A binder at this site on a 2'-5' RNA ligase from Alphaproteobacteria has to match a surface where charged, polar and greasy groups lie side by side. Arginines, a lysine and several acidic residues are interspersed with aromatic and aliphatic side chains, many on loops, and any polar group that the binder shields from water needs a new partner. All structures here are modeled, so every effect on binding is a prediction, not a measurement.

Target sequence: MTYVLAYPEFEPAVGKRIDAFRSNHEPGRAGIVPPHITLVFGLRNPHLQEFFEVCEDAAAAVSEFAVDFKKTEIVYDSFENTHKIFLVCSTGKSRLIELHDLLYNGPNRKELNLDIPYRPHMTVATNVDRTVIENLDVTDIGALPISGTVRSLEVVDFTNGVLRPLRTFLFRS

Starting minibinder, 75 residues: MEEPIPVDIPIEQMAGLSPDELYEIFKRRFKEKYGLDLSREDFDKMFKVIVENNGKESVVYEYGGRLFEFVIKPL

Predicted structure:
């Protein structure tokens, strides 16, 4: 299925600590996808030619922007039966919601799930054992807030556990 | 026989929702969009099937005389 991901850019030392934290605490996910915020959640019939025009227009409408993750949440994923740590987006949340809405405003609007509010976040740990997750120290990444910059969006195919980049769209500087 | 009705399962958006919250979302959707009452017992059976098919792209499920396709979205 086709997704749209944002890959926040971090200070190099912070980025390396995020990568190390994910490799240690969610190695399965870390091996499949880089640190990201999901903007579009798997289009079944993406209408790629028209959708790329939607993506190009959305990227032209938005300048690059700062994101801050001021807090974490431990969540239970009842589908996977795992516990996760989310970095919860604070600064830049309204821009991420705007992008989410713009990207669904077109041929794929019928695939927007209106029953579940969009909550922009970045997952950094996953484990079946709640105690393991609860004992992790997210400050191993750095002091909160963790800050980054979103400069692009990337359309990807994710099929049979394999992530394939299709096209990257750069925001205005 | 009509084609299965797609129902999206966005795993990352559903994370952090309680079983009660998930039930209310499914109950509301089934009532409002399909005209079907969904009991908690029937939801628990349905959700168990969705979870058992983790790793697949979709699973087909019959409920209330209709076919549904639960489309599993892991990112």

In the starting model, the binder loop from I11 to G16 lies along the target, with binder E12 forming salt bridges to target R29 and K84. Binder I9, I11, I50, V51 and N54 surround target F79, while binder P10, Q13, M14 and I25 meet target I116. Near the binder's C terminus, K73 pairs with target E111. Each variant is built on and compared with the working design, the best one so far, which is initially this starting sequence.

The variant E12N+N54Y is predicted to be neutral. Binder N12 keeps a hydrogen bond to target K84 but gives up the glutamate's salt bridges and its hydrogen bonds to target H121 and T123. Binder Y54 stays against target F79 and adds packing and a hydrogen bond with target E80. Either these gains offset the losses or neither swap matters much, and neither is carried forward.

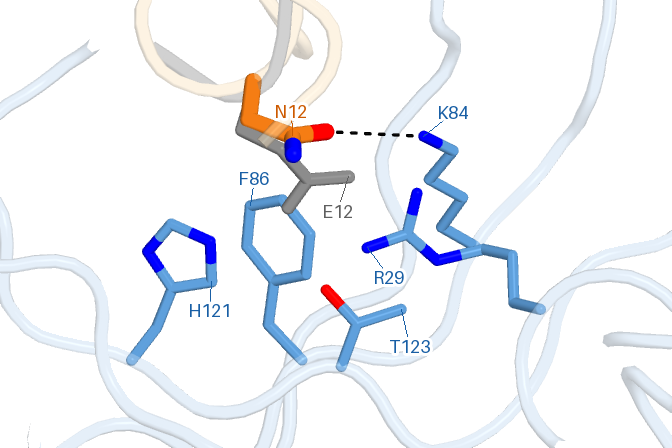
Binder E12N near target R29, K84, H121 and T123, with the old side chain in gray, the new one in orange and target residues in blue. The close-ups each come from a single predicted structure, whose polar contacts are dashed; the text follows the consensus of the predictions, so the two can differ.

D8N+I9N is predicted to weaken binding sharply. Binder N8 replaces a like-charge approach to target E111 with hydrogen bonds to E111 and the target G42 backbone, which looks favorable. Binder N9, however, leaves target F79 for target L114, and binder V51 and N54 lose F79 as well. The loss of hydrophobic cover over that ring is a plausible cause, although the swaps are not separated here.

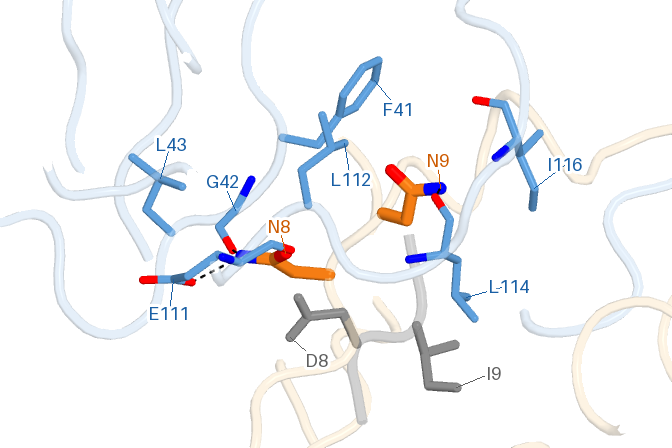
Binder D8N+I9N with target F41, G42, E111, L114 and I116.

With P10T+L22Q, the design is less likely to bind, by the model. Binder P10 rests against target I116, whereas T10 meets target F41. Binder Q22 gains a hydrogen bond to target S78, where the leucine has no persistent contact. That bond may not repay the loss of a rigid proline and a hydrophobic helix residue, but the cost cannot be assigned to either swap.

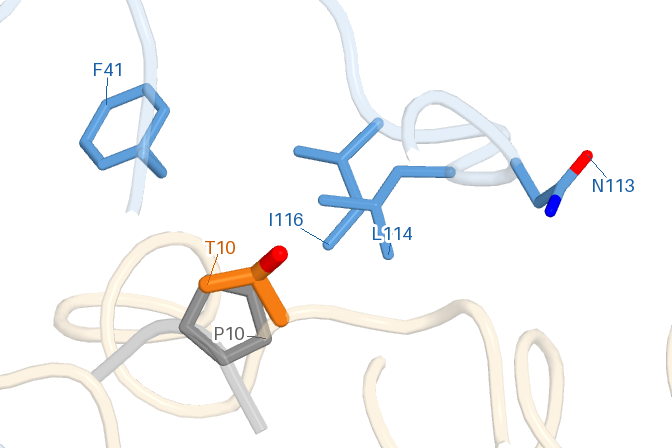
Binder P10T beside target F41, N113, L114 and I116.

E12V+Q13V is predicted to be deleterious. Binder V12 only grazes target F86 and H121, with none of the glutamate's polar bonds. Binder V13 still lies against target F41 and I116, but the backbone hydrogen bonds from binder positions 13 and 15 to target R119 disappear. Adjacent β-branched residues may distort the loop while also leaving polar target groups unpaired.

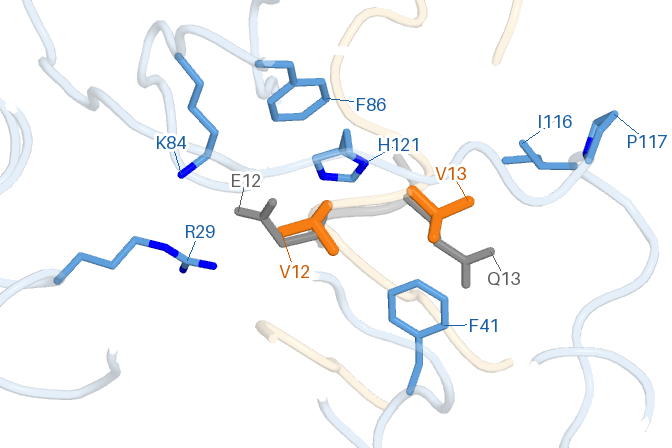
Binder E12V+Q13V among target R29, F41, K84, F86, I116 and H121.

The pair E12L+A15H makes the design far less likely to bind, by the model. The binder cannot be placed reliably, so there are no new contacts to interpret. Leucine cannot reproduce the salt bridges of binder E12, and histidine may be too large where binder A15 fits against target V75 and D77.

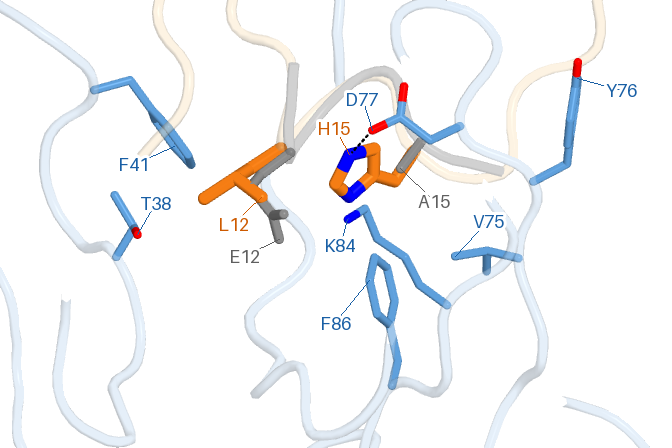
Binder E12L+A15H with target V75, Y76, D77, K84 and F86.

N54Q is predicted to leave binding about the same. The longer amide moves this binder residue from target F79 to target E80, and binder Q13 gains a hydrogen bond to the target I116 backbone. The exchange appears even, and the working design retains N54.

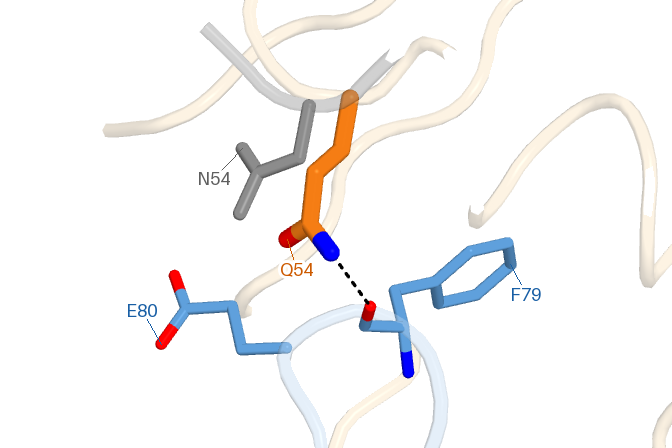
Binder N54Q next to target F79 and E80.

D8K+E12Y is predicted to be strongly deleterious, and the model finds no dependable arrangement for the complex. A lysine at binder position 8 could in principle complement target E111, but target R44 is also nearby. Tyrosine at binder position 12 puts a bulky, uncharged ring where a carboxylate pairs with basic target residues. Either swap, or both, could be responsible.

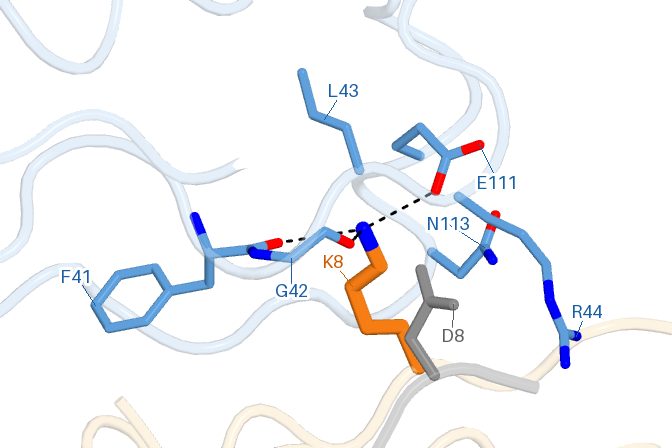
Binder D8K near target G42, R44, E111 and N113.

For P19L+F47H, the prediction is much weaker binding, again without a trustworthy placement of the binder. In the working design, binder P19 has no lasting contact with the target, and binder F47 only brushes target S78 and F79. These sparse contacts do not explain so large an effect.

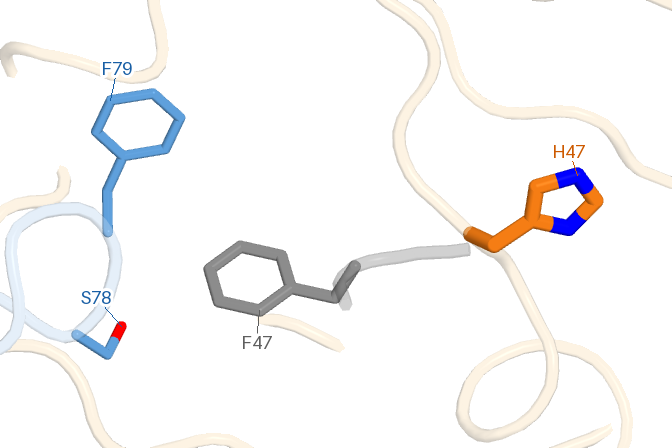
Binder F47H, overlaid on the working design's pose, with target S78 and F79.

A15N+F47E is likewise far less likely to bind, by the model, and its bound geometry is uncertain. Asparagine may crowd the space that binder A15 occupies beside target V75 and D77. Glutamate at binder position 47 brings a charge toward the nonpolar ring of target F79, where shedding water could be costly. Both explanations remain inferences.

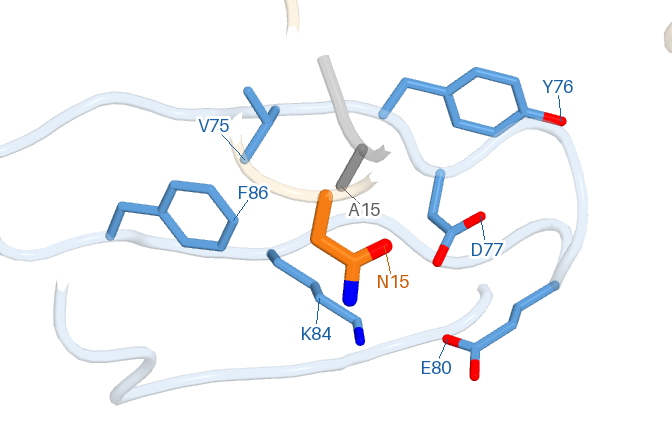
Binder A15N among target V75, Y76, D77, K84 and F86.

F47H alone is predicted to strengthen binding. Where the phenylalanine makes only glancing contact, binder H47 sits against target S78 and F79 and hydrogen-bonds to both the backbone and side chain of S78. Histidine probably suits this spot because it combines a flat ring with polar nitrogens. Packing around target F79 also rearranges, as binder L22 and F26 move in and binder I11 and N54 lose contact. F47H joins the working design, and evidently cannot by itself account for the result of P19L+F47H.

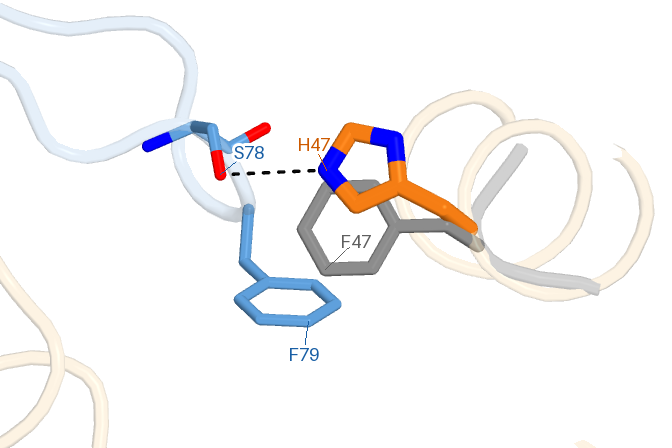
Binder F47H beside target S78 and F79.

I11F is predicted to be beneficial. In the working design, binder I11 touches target D77 and E80. F11 preserves those contacts and also reaches target F79. Binder F43 now meets F79 too, binder N54 hydrogen-bonds to the target E80 backbone, and binder V71 contacts target R44. The larger aromatic side chain plausibly encloses the target's ring more fully, and the swap is carried forward with F47H.

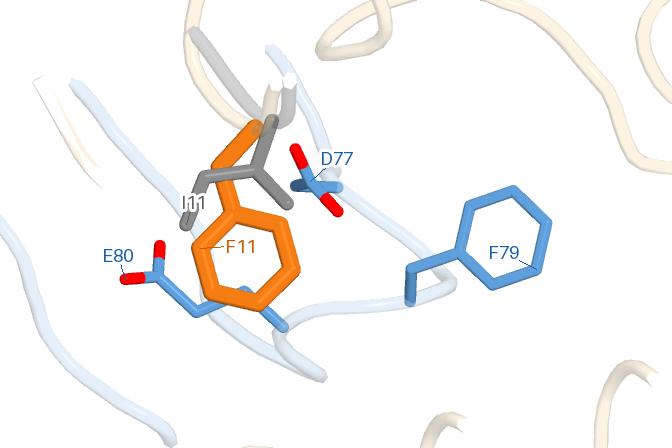
Binder I11F with target D77, F79 and E80.

The combination I9V+P74K is predicted to weaken binding greatly. Binder V9, one carbon smaller than isoleucine, loses target F79 and only skims target I116. Binder K74 makes a backbone hydrogen bond to target Y3, but loses the proline's packing with target F158 and brings a like charge close to target R29. Binder E12 also loses its bonds to target R29 and H121, and binder Q13 its backbone bond to target R119. The disturbance thus reaches the central loop, and neither swap is kept.

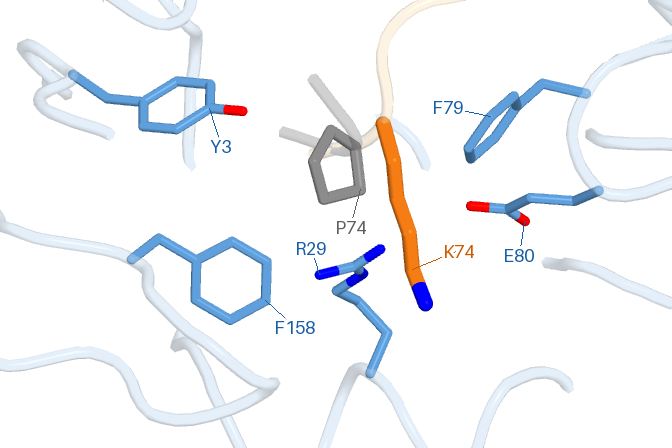
Binder P74K with target Y3, R29, F79, E80 and F158.

P19L is predicted to be neutral. Binder L19 gains contact with target S78, while binder H47 loses its packing and side-chain hydrogen bond there, suggesting that they compete for the same serine. L19 and H47 are therefore tolerated together in a design that has F11, and the earlier result for that pair remains unexplained. The working design keeps P19.

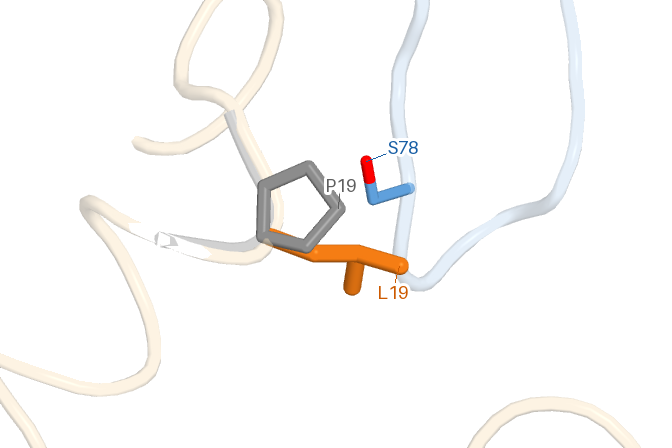
Binder P19L next to target S78.

With G55K, the design is much less likely to bind, by the model. Neither residue at this binder position makes sustained contact with the target, so the effect is probably indirect. Glycine allows backbone angles that lysine disfavors, and this loop may depend on them. Consistent with a wider shift, binder I9 loses target F79, binder F11 loses target D77, and the salt bridge to target R44 passes from binder D8 to binder E69.

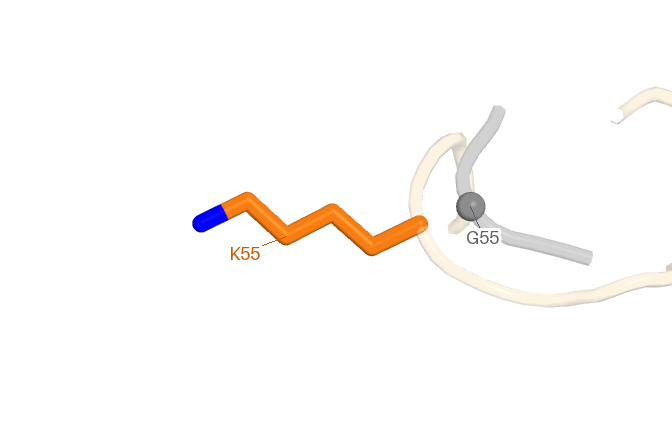
Binder G55K, with no target residue near enough to be drawn.

V60E+P74K is more likely to bind, by the model. Binder position 60 has no regular target contact as either valine or glutamate. Binder K74 gives up packing with target F158, but retains the backbone hydrogen bond to target R29 and adds one to target Y3. Elsewhere, binder L17 and I25 settle against target I116, and binder E57 against target T159. Both swaps enter the working design, although neither can be credited alone. The result also points to I9V as the likelier liability in I9V+P74K.

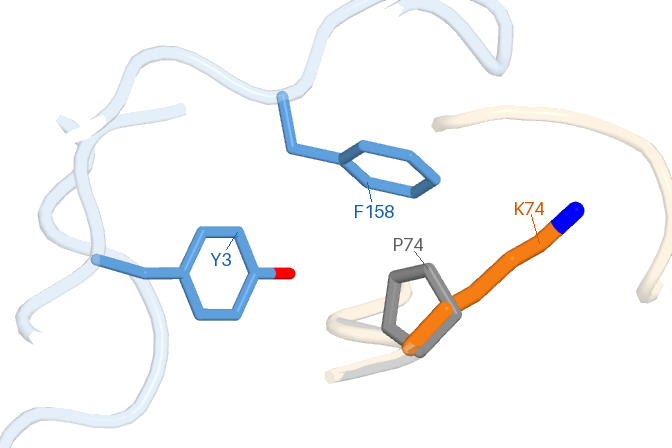
Binder P74K near target Y3 and F158.

E57W is predicted to have little net effect on binding. Binder E57 lies against target T159 and N160 and hydrogen-bonds to the N160 backbone. Tryptophan trades that bond for packing across target F158, N160 and G161. Added surface appears roughly to balance the lost polar contact, and the swap is not adopted.

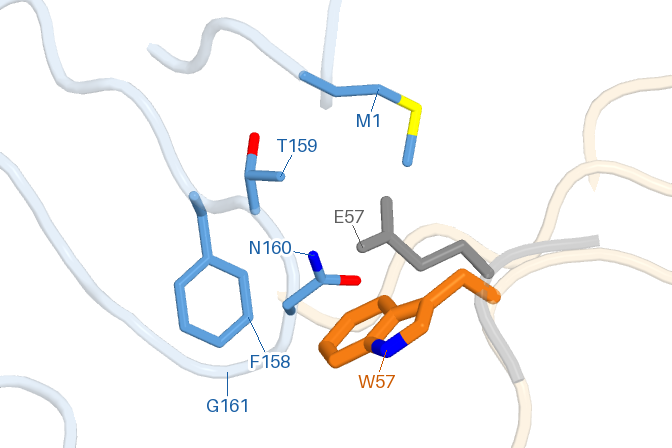
Binder E57W alongside target F158, T159, N160 and G161.

D8N alone is predicted to be neutral. Binder D8 forms a salt bridge with target R44 but sits near the like charge of target E111. N8 removes both the attraction and the repulsion and hydrogen-bonds to target E111 and N113, while binder E12 loses its salt bridge to target K84. The working design keeps D8. Although the background differs, this result suggests that I9N drives the predicted loss in D8N+I9N.

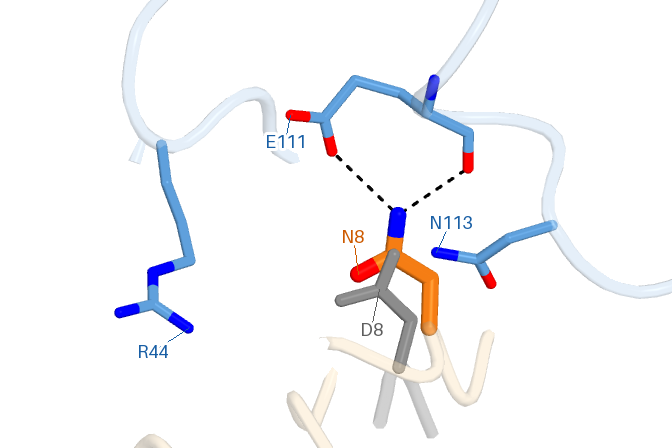
Binder D8N with target R44, E111 and N113.

The best design overall carries I11F+F47H+V60E+P74K and is far more likely to bind than the starting design, by the model, with a confidently predicted interface.

Final sequence: MEEPIPVDIPFEQMAGLSPDELYEIFKRRFKEKYGLDLSREDFDKMHKVIVENNGKESVEYEYGGRLFEFVIKKL

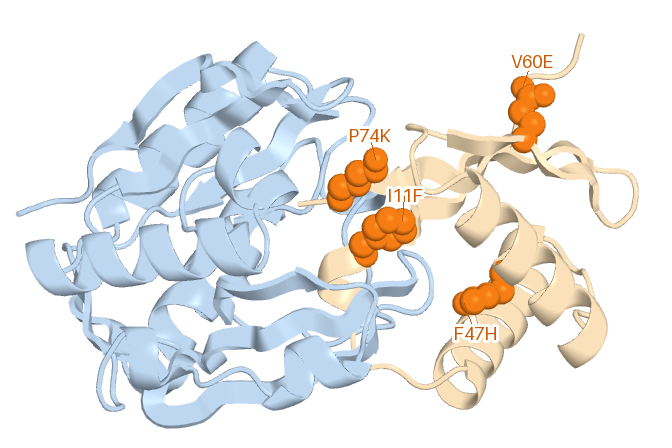
The final complex, with the target in pale blue, the binder in pale orange and the side chains of I11F+F47H+V60E+P74K as orange spheres.

The predictions favor a binder that wraps target F79 in a hydrophobic pocket with a polar rim. Binder I9, F11, M14, L22, F26, I50 and V51 supply the nonpolar surface. The clearest individual gains come from an aromatic ring at binder position 11 and, at position 47, a histidine that can both pack and hydrogen-bond with target S78. Binder position 9 is best left as isoleucine, since the variants with a smaller or polar residue there lose its contact with target F79 and fare much worse, though each includes a second swap.

In the binder's central loop, the predictions favor a polar residue at position 12, facing target R29, K84, H121 and T123. Glutamate makes the fullest set of bonds, and asparagine is tolerated alongside N54Y. A small residue at binder position 15 appears preferable, with the loop backbone free to bond to target Y76 and R119. Toward the C terminus, binder K73 pairs with target E111, binder L75 covers target Y3, V33 and F158, and binder K74, favored together with E60, contributes backbone hydrogen bonds. Binder positions 8, 19, 54 and 57 each accept a single swap without predicted gain. The predictions argue against replacing binder G55 with lysine, even though it lies off the interface, and, on the less direct evidence of paired swaps, against hydrophobic or aromatic residues at position 12, added bulk at 15 and a negative charge at 47.